Minibinder edits against an Edaphobacter ribosomal subunit interface protein

An arginine, long and positively charged, stands among the threonines and valines on the strands of the target site. The target is the ribosomal subunit interface protein from Edaphobacter, and the binder is a 75-residue minibinder that meets it with helices 1 and 3. All structures and binding outcomes here are computed predictions, with none measured experimentally.

Target sequence: MQIQINPGKNVTLHSKLSNFVETELNRTLHRFDTQLTRVEVHLSGETRTKHARGKRCTLEARPRGLQPLVVTGTASNTQQCVTGAAEKMKRQLEATFGRLADRRFNAPEPAYSEAL

Starting binder: SPEEDLEHMFRQLKRVMRDQVEDLGKLLGVSRKKRRRAEREAEDFIRSLLRNNPDGSPQFYVDAIESKVAALLDQ

The predicted pose of the binder on its target:
Amino acid sequence: MQIQINPGKNVTLHSKLSNFVETELNRTLHRFDTQLTRVEVHLSGETRTKHARGKRCTLEARPRGLQPLVVTGTASNTQQCVTGAAEKMKRQLEATFGRLADRRFNAPEPAYSEAL
Amino acid sequence: SPEEDLEHMFRQLKRVMRDQVEDLGKLLGVSRKKRRRAEREAEDFIRSLLRNNPDGSPQFYVDAIESKVAALLDQ
């Protein structure tokens, strides 16, 4: 998968931050590497609150032949918001591909897993 | 179909909104009652946002939703 990092106006994209983002996304999303064409990362240095202390990370993932998936992570620092967003994207991708696999194979759900 | 695409985008944006309310609510120490009210009001905002901006990018929608959520939690 290709990772594109877009820093916002109040974010400086140092090599340390760029390496952290790429490492974290590759670690968290590695099993989807062949199913994703691109992951766009949007980093904001401040939320749009009067208190102005939150950092935001928005991830847009582009699965092959599917609509993009979008998640956000908001936290007190950039690394935490990236990690939070990555875990949310992982959950969305697991849910998306789990549903598609079930449809294609018509596999019965195990009795202890009745979320459907 | 365009209707299915719109419904999928609406569901994604509702999930994004709920995540933003939770994350920002924790940062601000906002009560569960206020967070639930913000979610209801932000959902109506999302409906209007999509209606008025049918060709918006995902990033445009997310930015607008974050601003609305922040305002609702910060009052």
């Amino acid at each position: 998968m290709q990772i594109q990092i877009n820093p916002g106006k109040n974010v400086t994209l140092h090599s340390k931050l760029s390496n952290f983002v790429e490492t974290e996304l590759n670690r968290t999303l590695h099993r989807f590497d062949t199913q994703l064409t691109r992951v766009e990362v949007h980093l904001s240095g401040e939320t749009r609150t009067k208190h102005a202390r939150g950092k935001r990370c928005t991830l847009e993932a582009r699965p092959r032949g599917l609509q993009p998936l979008v998640v956000t992570g908001t936290a007190s620092n950039t690394q935490q918001c990236v990690t939070g967003a990555a875990e949310k994207m992982k959950r969305q991708l697991e849910a998306t591909f789990g549903r598609l696999a079930d449809r294609r194979f018509n596999a019965p759900e195990p009795a202890y897993s009745e979320a459907l | 179909s365009p209707e299915e695409d719109l419904e999928h985008m609406f569901r994604q944006l509702k999930r994004v909104m709920r995540d933003q309310v939770e994350d920002l609510g924790k940062l601000l120490g906002v009560s569960r009652k206020k967070r639930r009210r913000a979610e209801r009001e932000a959902e109506d905002f999302i409906r209007s946002l999509l209606r008025n901006n049918p060709d918006g990018s995902p990033q445009f929608y997310v930015d607008a939703i974050e601003s609305k959520v922040a305002a609702l939690l910060d009052q």

Each design is made from the baseline, the best binder so far, and compared with it. Edited residues always belong to the binder, and their contact partners to the target.

1. D23E lengthens a helix 1 aspartate that hydrogen-bonds to the backbone of target T74 and forms a salt bridge with K88. Predicted stability is essentially unchanged, and the baseline stays. Glutamate keeps both interactions, suggesting that either acid fits here.

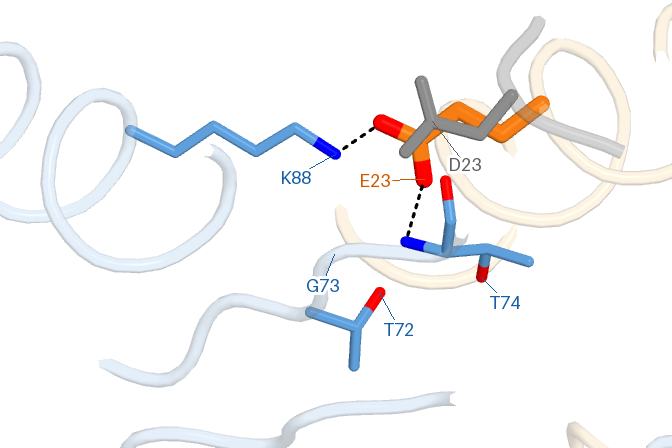
D23E is shown with the old side chain in gray, the new one in orange, and target T72, G73, T74 and K88 in blue. Each close-up shows one of several predicted models, with close polar atoms joined by dashes; the text goes by what most predictions agree on, which may be fewer bonds.

2. D19K replaces a helix 1 acid resting against target K88, and E66T removes a helix 3 salt bridge to R56. The pair is predicted to destabilize the complex severely. No reliable binding arrangement emerges. Losing acids beside two basic residues is a plausible cause, though the edits cannot be separated.

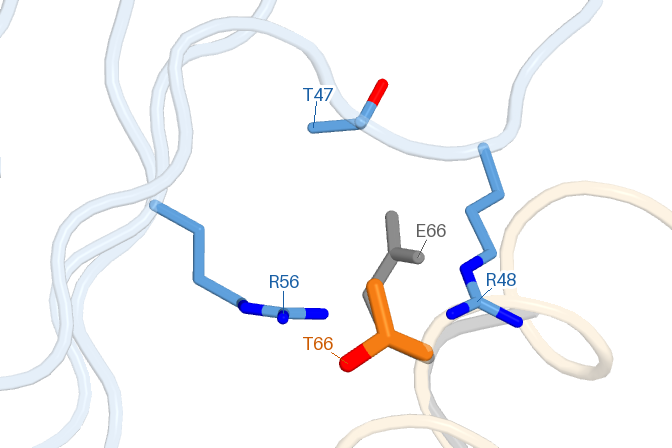
E66T is overlaid on the baseline pose near target T47, R48 and R56.

3. V16F puts an aromatic ring on helix 1 where valine lies against target V70. Strong destabilization is predicted, and the binder cannot be placed with confidence. The ring is probably too bulky for the space between helix and strand.

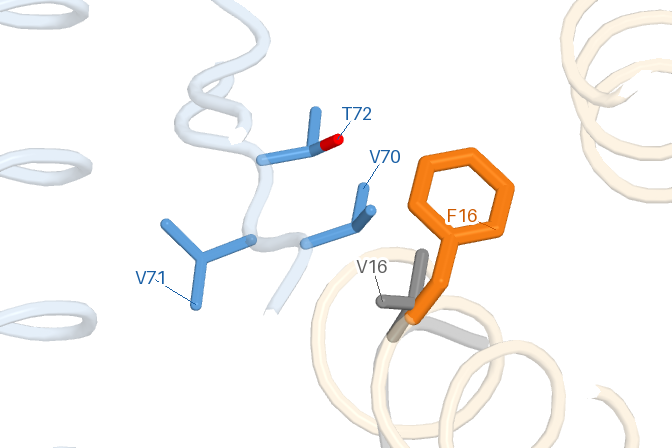
V16F appears with target V70, V71 and T72.

4. D19Q exchanges the aspartate beside target K88 for a longer, neutral amide. It is predicted to destabilize the complex. Glutamine still touches K88, reaches V71 and hydrogen-bonds to the T72 backbone, but these gains apparently do not repay the lost attraction to the lysine.

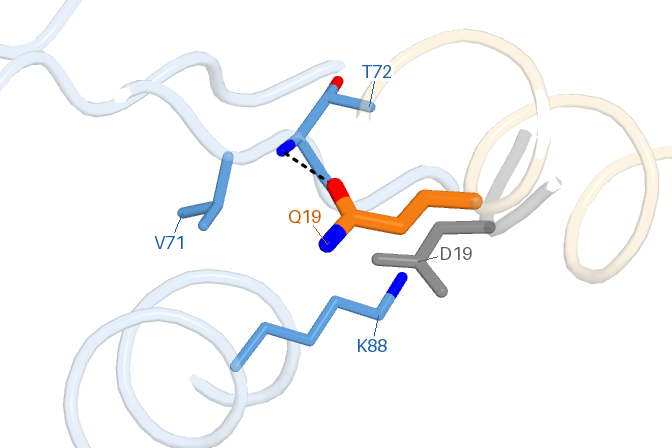
D19Q is drawn beside target V71, T72 and K88.

5. E66R reverses the charge paired with target R56, while S67Q changes a helix 3 neighbor with no lasting target contact. Together they are predicted to destabilize the complex greatly, leaving the binder's placement uncertain. Repulsion between the arginines is a likely reason, although S67Q may contribute.

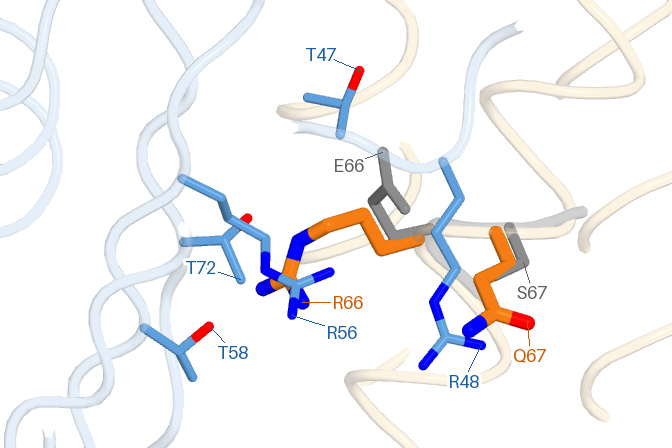
E66R and S67Q are overlaid on the baseline pose near target T47, R48, R56 and T58.

6. Q12L and R15H alter helix 1, where glutamine touches target L69 and hydrogen-bonds to the V70 backbone, and arginine hydrogen-bonds to Q92. The prediction is a less stable complex. Leucine keeps only the L69 contact and histidine merely grazes Q92, so the missing hydrogen bonds may explain the result.

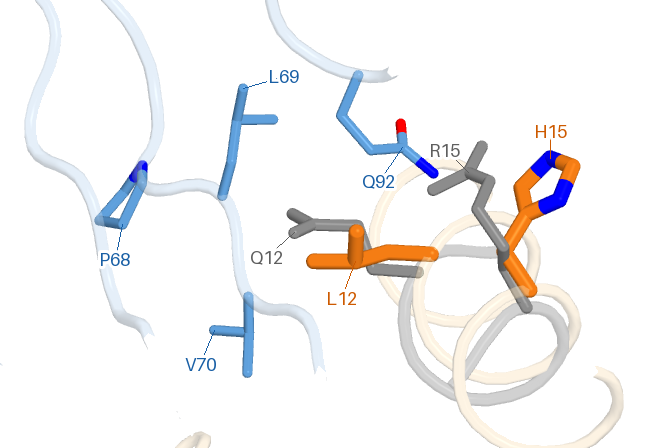
Q12L and R15H appear with target P68, L69, V70 and Q92.

7. In helix 1, D5N neutralizes an aspartate hydrogen-bonded to target Q67, and Q20N shortens a glutamine that brushes R56 and T72. The design is predicted to leave stability about where it was, and is not retained. Binder N5 preserves the bond and N20 remains marginal, suggesting that the Q67 contact needs no charge.

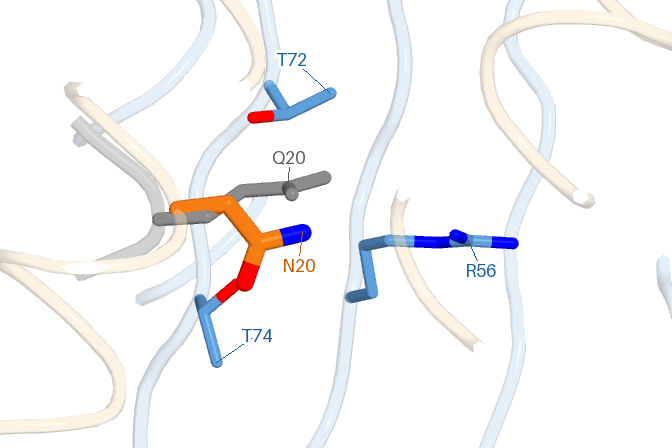
Q20N is shown near target R56, T72 and T74.

8. E66K substitutes lysine for the glutamate that pairs with target R56. This edit alone is predicted to destabilize the complex sharply, and no dependable pose results. As with arginine in design 5, a positive charge facing R56 is probably repelled.

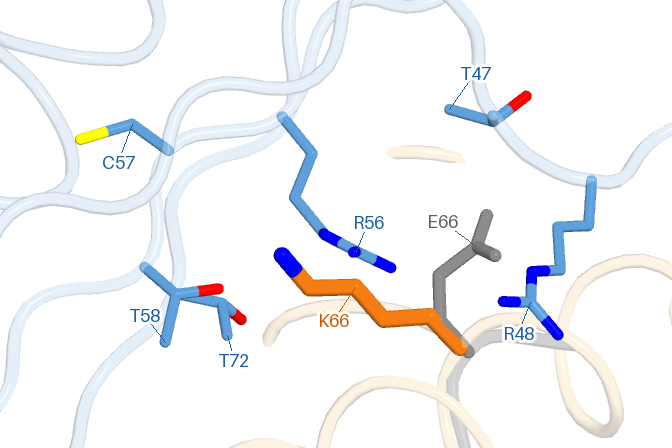
E66K is overlaid on the baseline pose near target T47, R48, R56 and T58.

9. H8L, Q12Y and V16I change helix 1 residues that respectively skim target Q67, engage L69 and the V70 backbone, and touch V70. P58V replaces a helix 3 proline against target E60 and V70. The combination is predicted to destabilize the complex. The binder shifts: Y12 keeps the backbone bond and reaches target Q92, I16 moves to target V71, and D5 loses its bond to target Q67. New polar contacts from helix 3 apparently fail to compensate, and no single edit can be blamed.

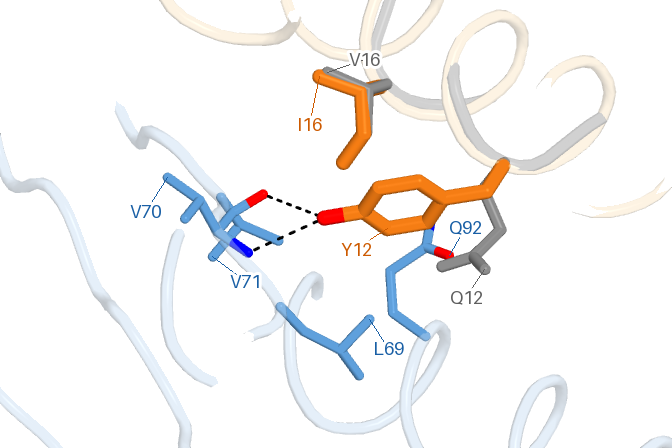
Q12Y and V16I appear with target L69, V70, V71 and Q92, with the old binder laid onto the new pose.

10. Q59L makes a helix 3 residue lying against target H42 hydrophobic. The edit is predicted to stabilize the complex and enters the baseline. Leucine touches both H42 and T58, while binder V62 moves from target T58 to V70. A nonpolar side chain probably covers the histidine ring and threonine methyl group without the cost of stripping water from an amide.

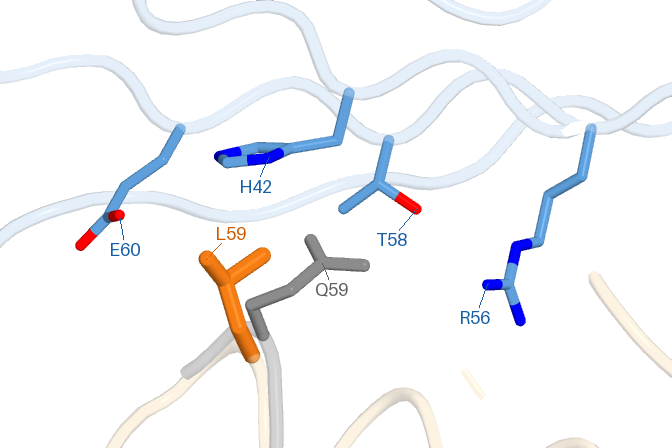
Q59L is drawn with target H42, R56, T58 and E60.

11. Q20M replaces the helix 1 glutamine that lightly touches target T72, and A70V enlarges a helix 3 alanine against R48 and T49. A more stable complex is predicted, so both edits carry forward. Methionine only brushes R56 and T72, and the new valine rests on T49. Added nonpolar surface may help, but the contacts do not clearly explain the gain.

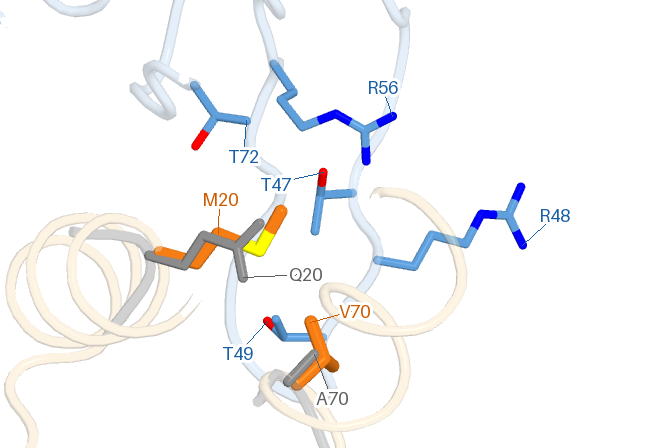
A70V and Q20M appear with target T47, R48, T49, R56 and T72.

12. R15Q removes an arginine hydrogen-bonded to target Q92 and the V70 backbone, and L27M replaces a helix 1 leucine on A75 and S76. V30A in a loop and E39R in helix 2 change residues without persistent target contacts. The set is predicted to destabilize the complex. Binder Q15 and M27 make only glancing contacts, which suggests a looser hold along helix 1.

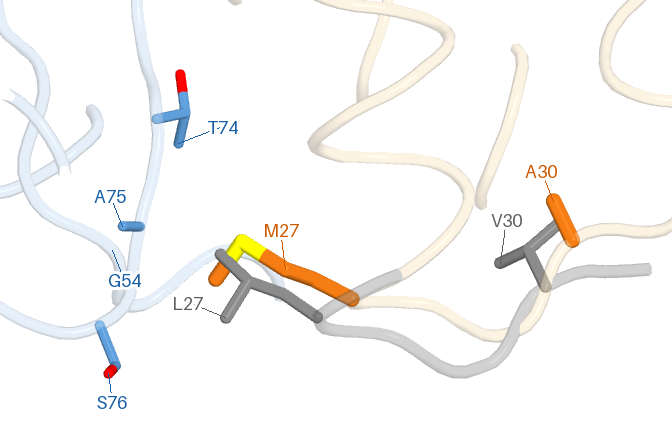
L27M and V30A are shown with target G54, T74, A75 and S76.

13. D63R reverses the charge of the other helix 3 acid that forms a salt bridge with target R56. Destabilization is predicted. The new arginine scarcely meets R56, consistent with attraction giving way to repulsion, though the penalty is smaller than for E66K.

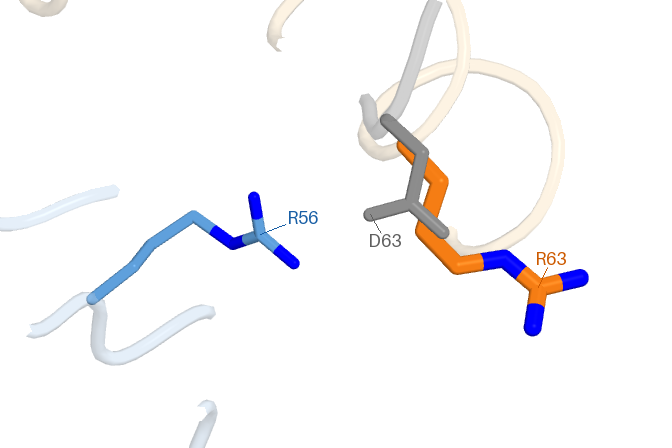
D63R is drawn beside target R56.

14. D23N and L27Q alter helix 1 contacts with target T74 and K88 and with A75 and S76, respectively. On helix 3, V62A trims a valine against R56 and T58, and E66Q neutralizes a glutamate that touches T47 and pairs with R56. The design is predicted to destabilize the complex heavily and yields no trustworthy pose. Removing salt bridges from both helices along with nonpolar packing may be too much at once.

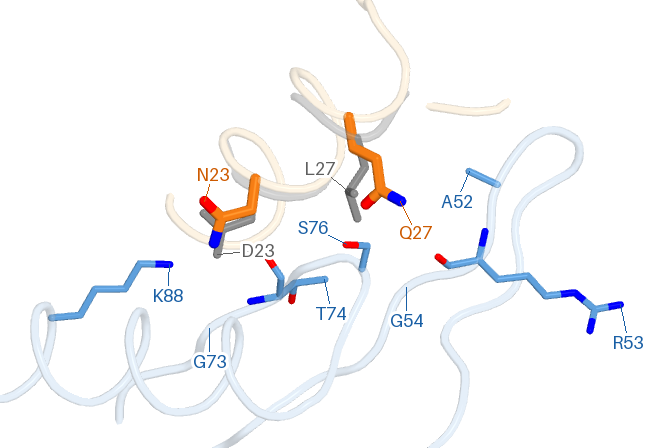
D23N and L27Q are overlaid on the baseline pose near target G54, T74, S76 and K88.

15. D19V and D23N neutralize both aspartates that contact target K88. Predicted stability falls steeply, and the binder's position is unresolved. Together with design 4, this suggests that K88 favors nearby negative charge, although neither edit is isolated.

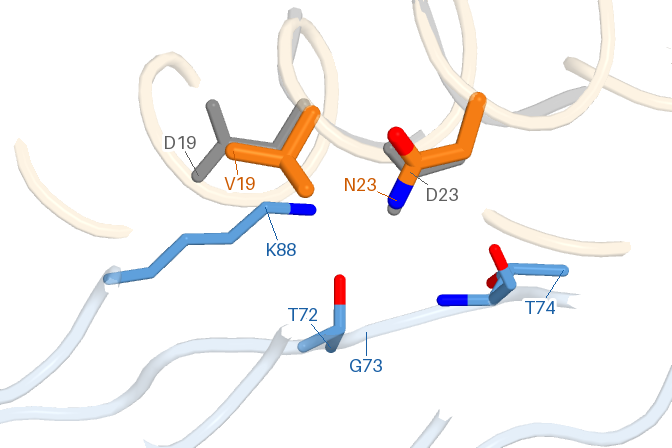
D23N and D19V are overlaid on the baseline pose near target T72, G73, T74 and K88.

16. L28A shortens a helix 1 leucine that skims target H51 and A52, and E66N replaces the glutamate touching T47 and paired with R56. R32P in helix 2 and F60G in helix 3 alter residues with no regular target contact. The edits are predicted to stabilize the complex, and all join the baseline. Asparagine hydrogen-bonds to T47 and R56, while binder V16 gains contact with target V71 and T72, and binder L24 with T49. Hydrogen bonds can apparently stand in for this salt bridge, but the gain cannot be assigned to E66N alone.

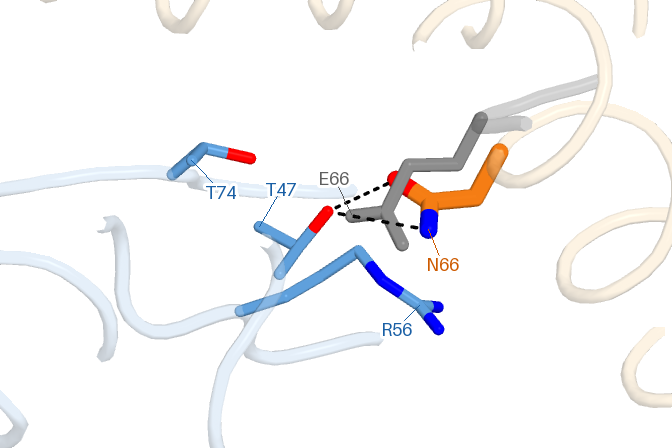
E66N appears with target T47, R56 and T74.

17. L24Y enlarges a helix 1 leucine lying on target T49 and T74, and A28P replaces an alanine that grazes T49, H51 and A52. A large destabilization is predicted. Tyrosine retains only T74, binder D23 loses its hold on that residue, and binder N66 loses its bond to T47. The ring may crowd the interface, or proline may distort the helix.

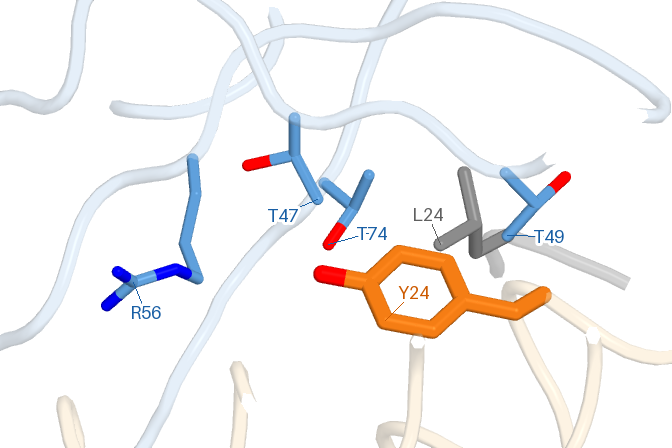
L24Y is shown with target T47, T49, R56 and T74.

18. V16I, L24I and L27Q change helix 1 residues seated respectively on target V70 through T72, on T49 and T74, and on A75. V62P replaces the helix 3 valine against T58. These edits are predicted to destabilize the complex markedly. Binder I16 keeps its partners, but I24 and Q27 leave theirs for target H51, which Q27 hardly reaches. Binder R15 and D19 also lose target Q92 and K88. Altered packing and a proline within a helix are both plausible causes.

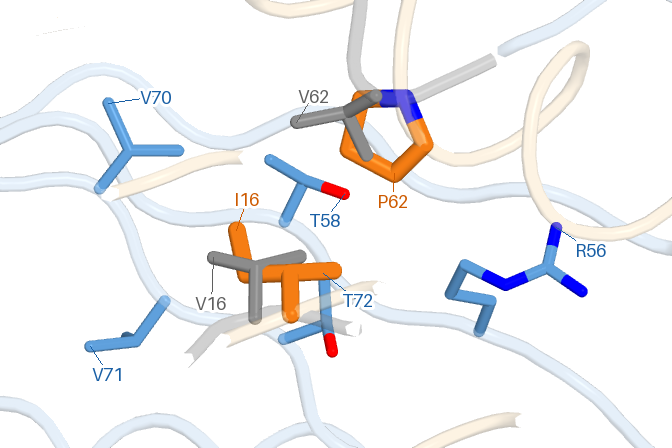
V16I and V62P appear with target R56, T58, V70, V71 and T72.

The best binder overall is design 16, which carries Q20M, L28A, R32P, Q59L, F60G, E66N and A70V. Its complex is predicted to be far more stable than the starting one, with a confidently modelled interface.

Final binder: SPEEDLEHMFRQLKRVMRDMVEDLGKLAGVSPKKRRRAEREAEDFIRSLLRNNPDGSPLGYVDAINSKVVALLDQ

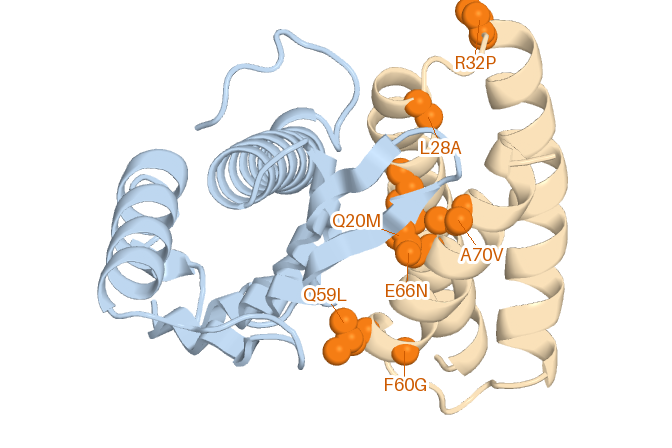
The final complex shows the target in pale blue, the binder in pale orange, and side chains that differ from the start as orange spheres.

Along helix 1, the predictions favor polar side chains that bond to the target's backbone, interspersed with nonpolar ones of modest size. Binder Q12 and R15 hydrogen-bond to the backbone of target V70, and R15 also to target Q92. Acids at binder positions 19 and 23 suit target K88, with either aspartate or glutamate at 23 also bonding to the T74 backbone. Binder V16, L24 and L27 supply the packing.

Along helix 3, the predictions favor leucine at 59 against target H42, and an acid at 63 with asparagine or glutamate at 66 around target R56. Valine at binder position 70 and methionine at 20 on helix 1 are supported only as a pair. The clearest things to avoid are positive charge facing R56, loss of the acids beside K88, and an aromatic ring at 16. Combined edits also argue, less directly, against replacing binder R15, L24 or L27, or placing proline at 28 or 62.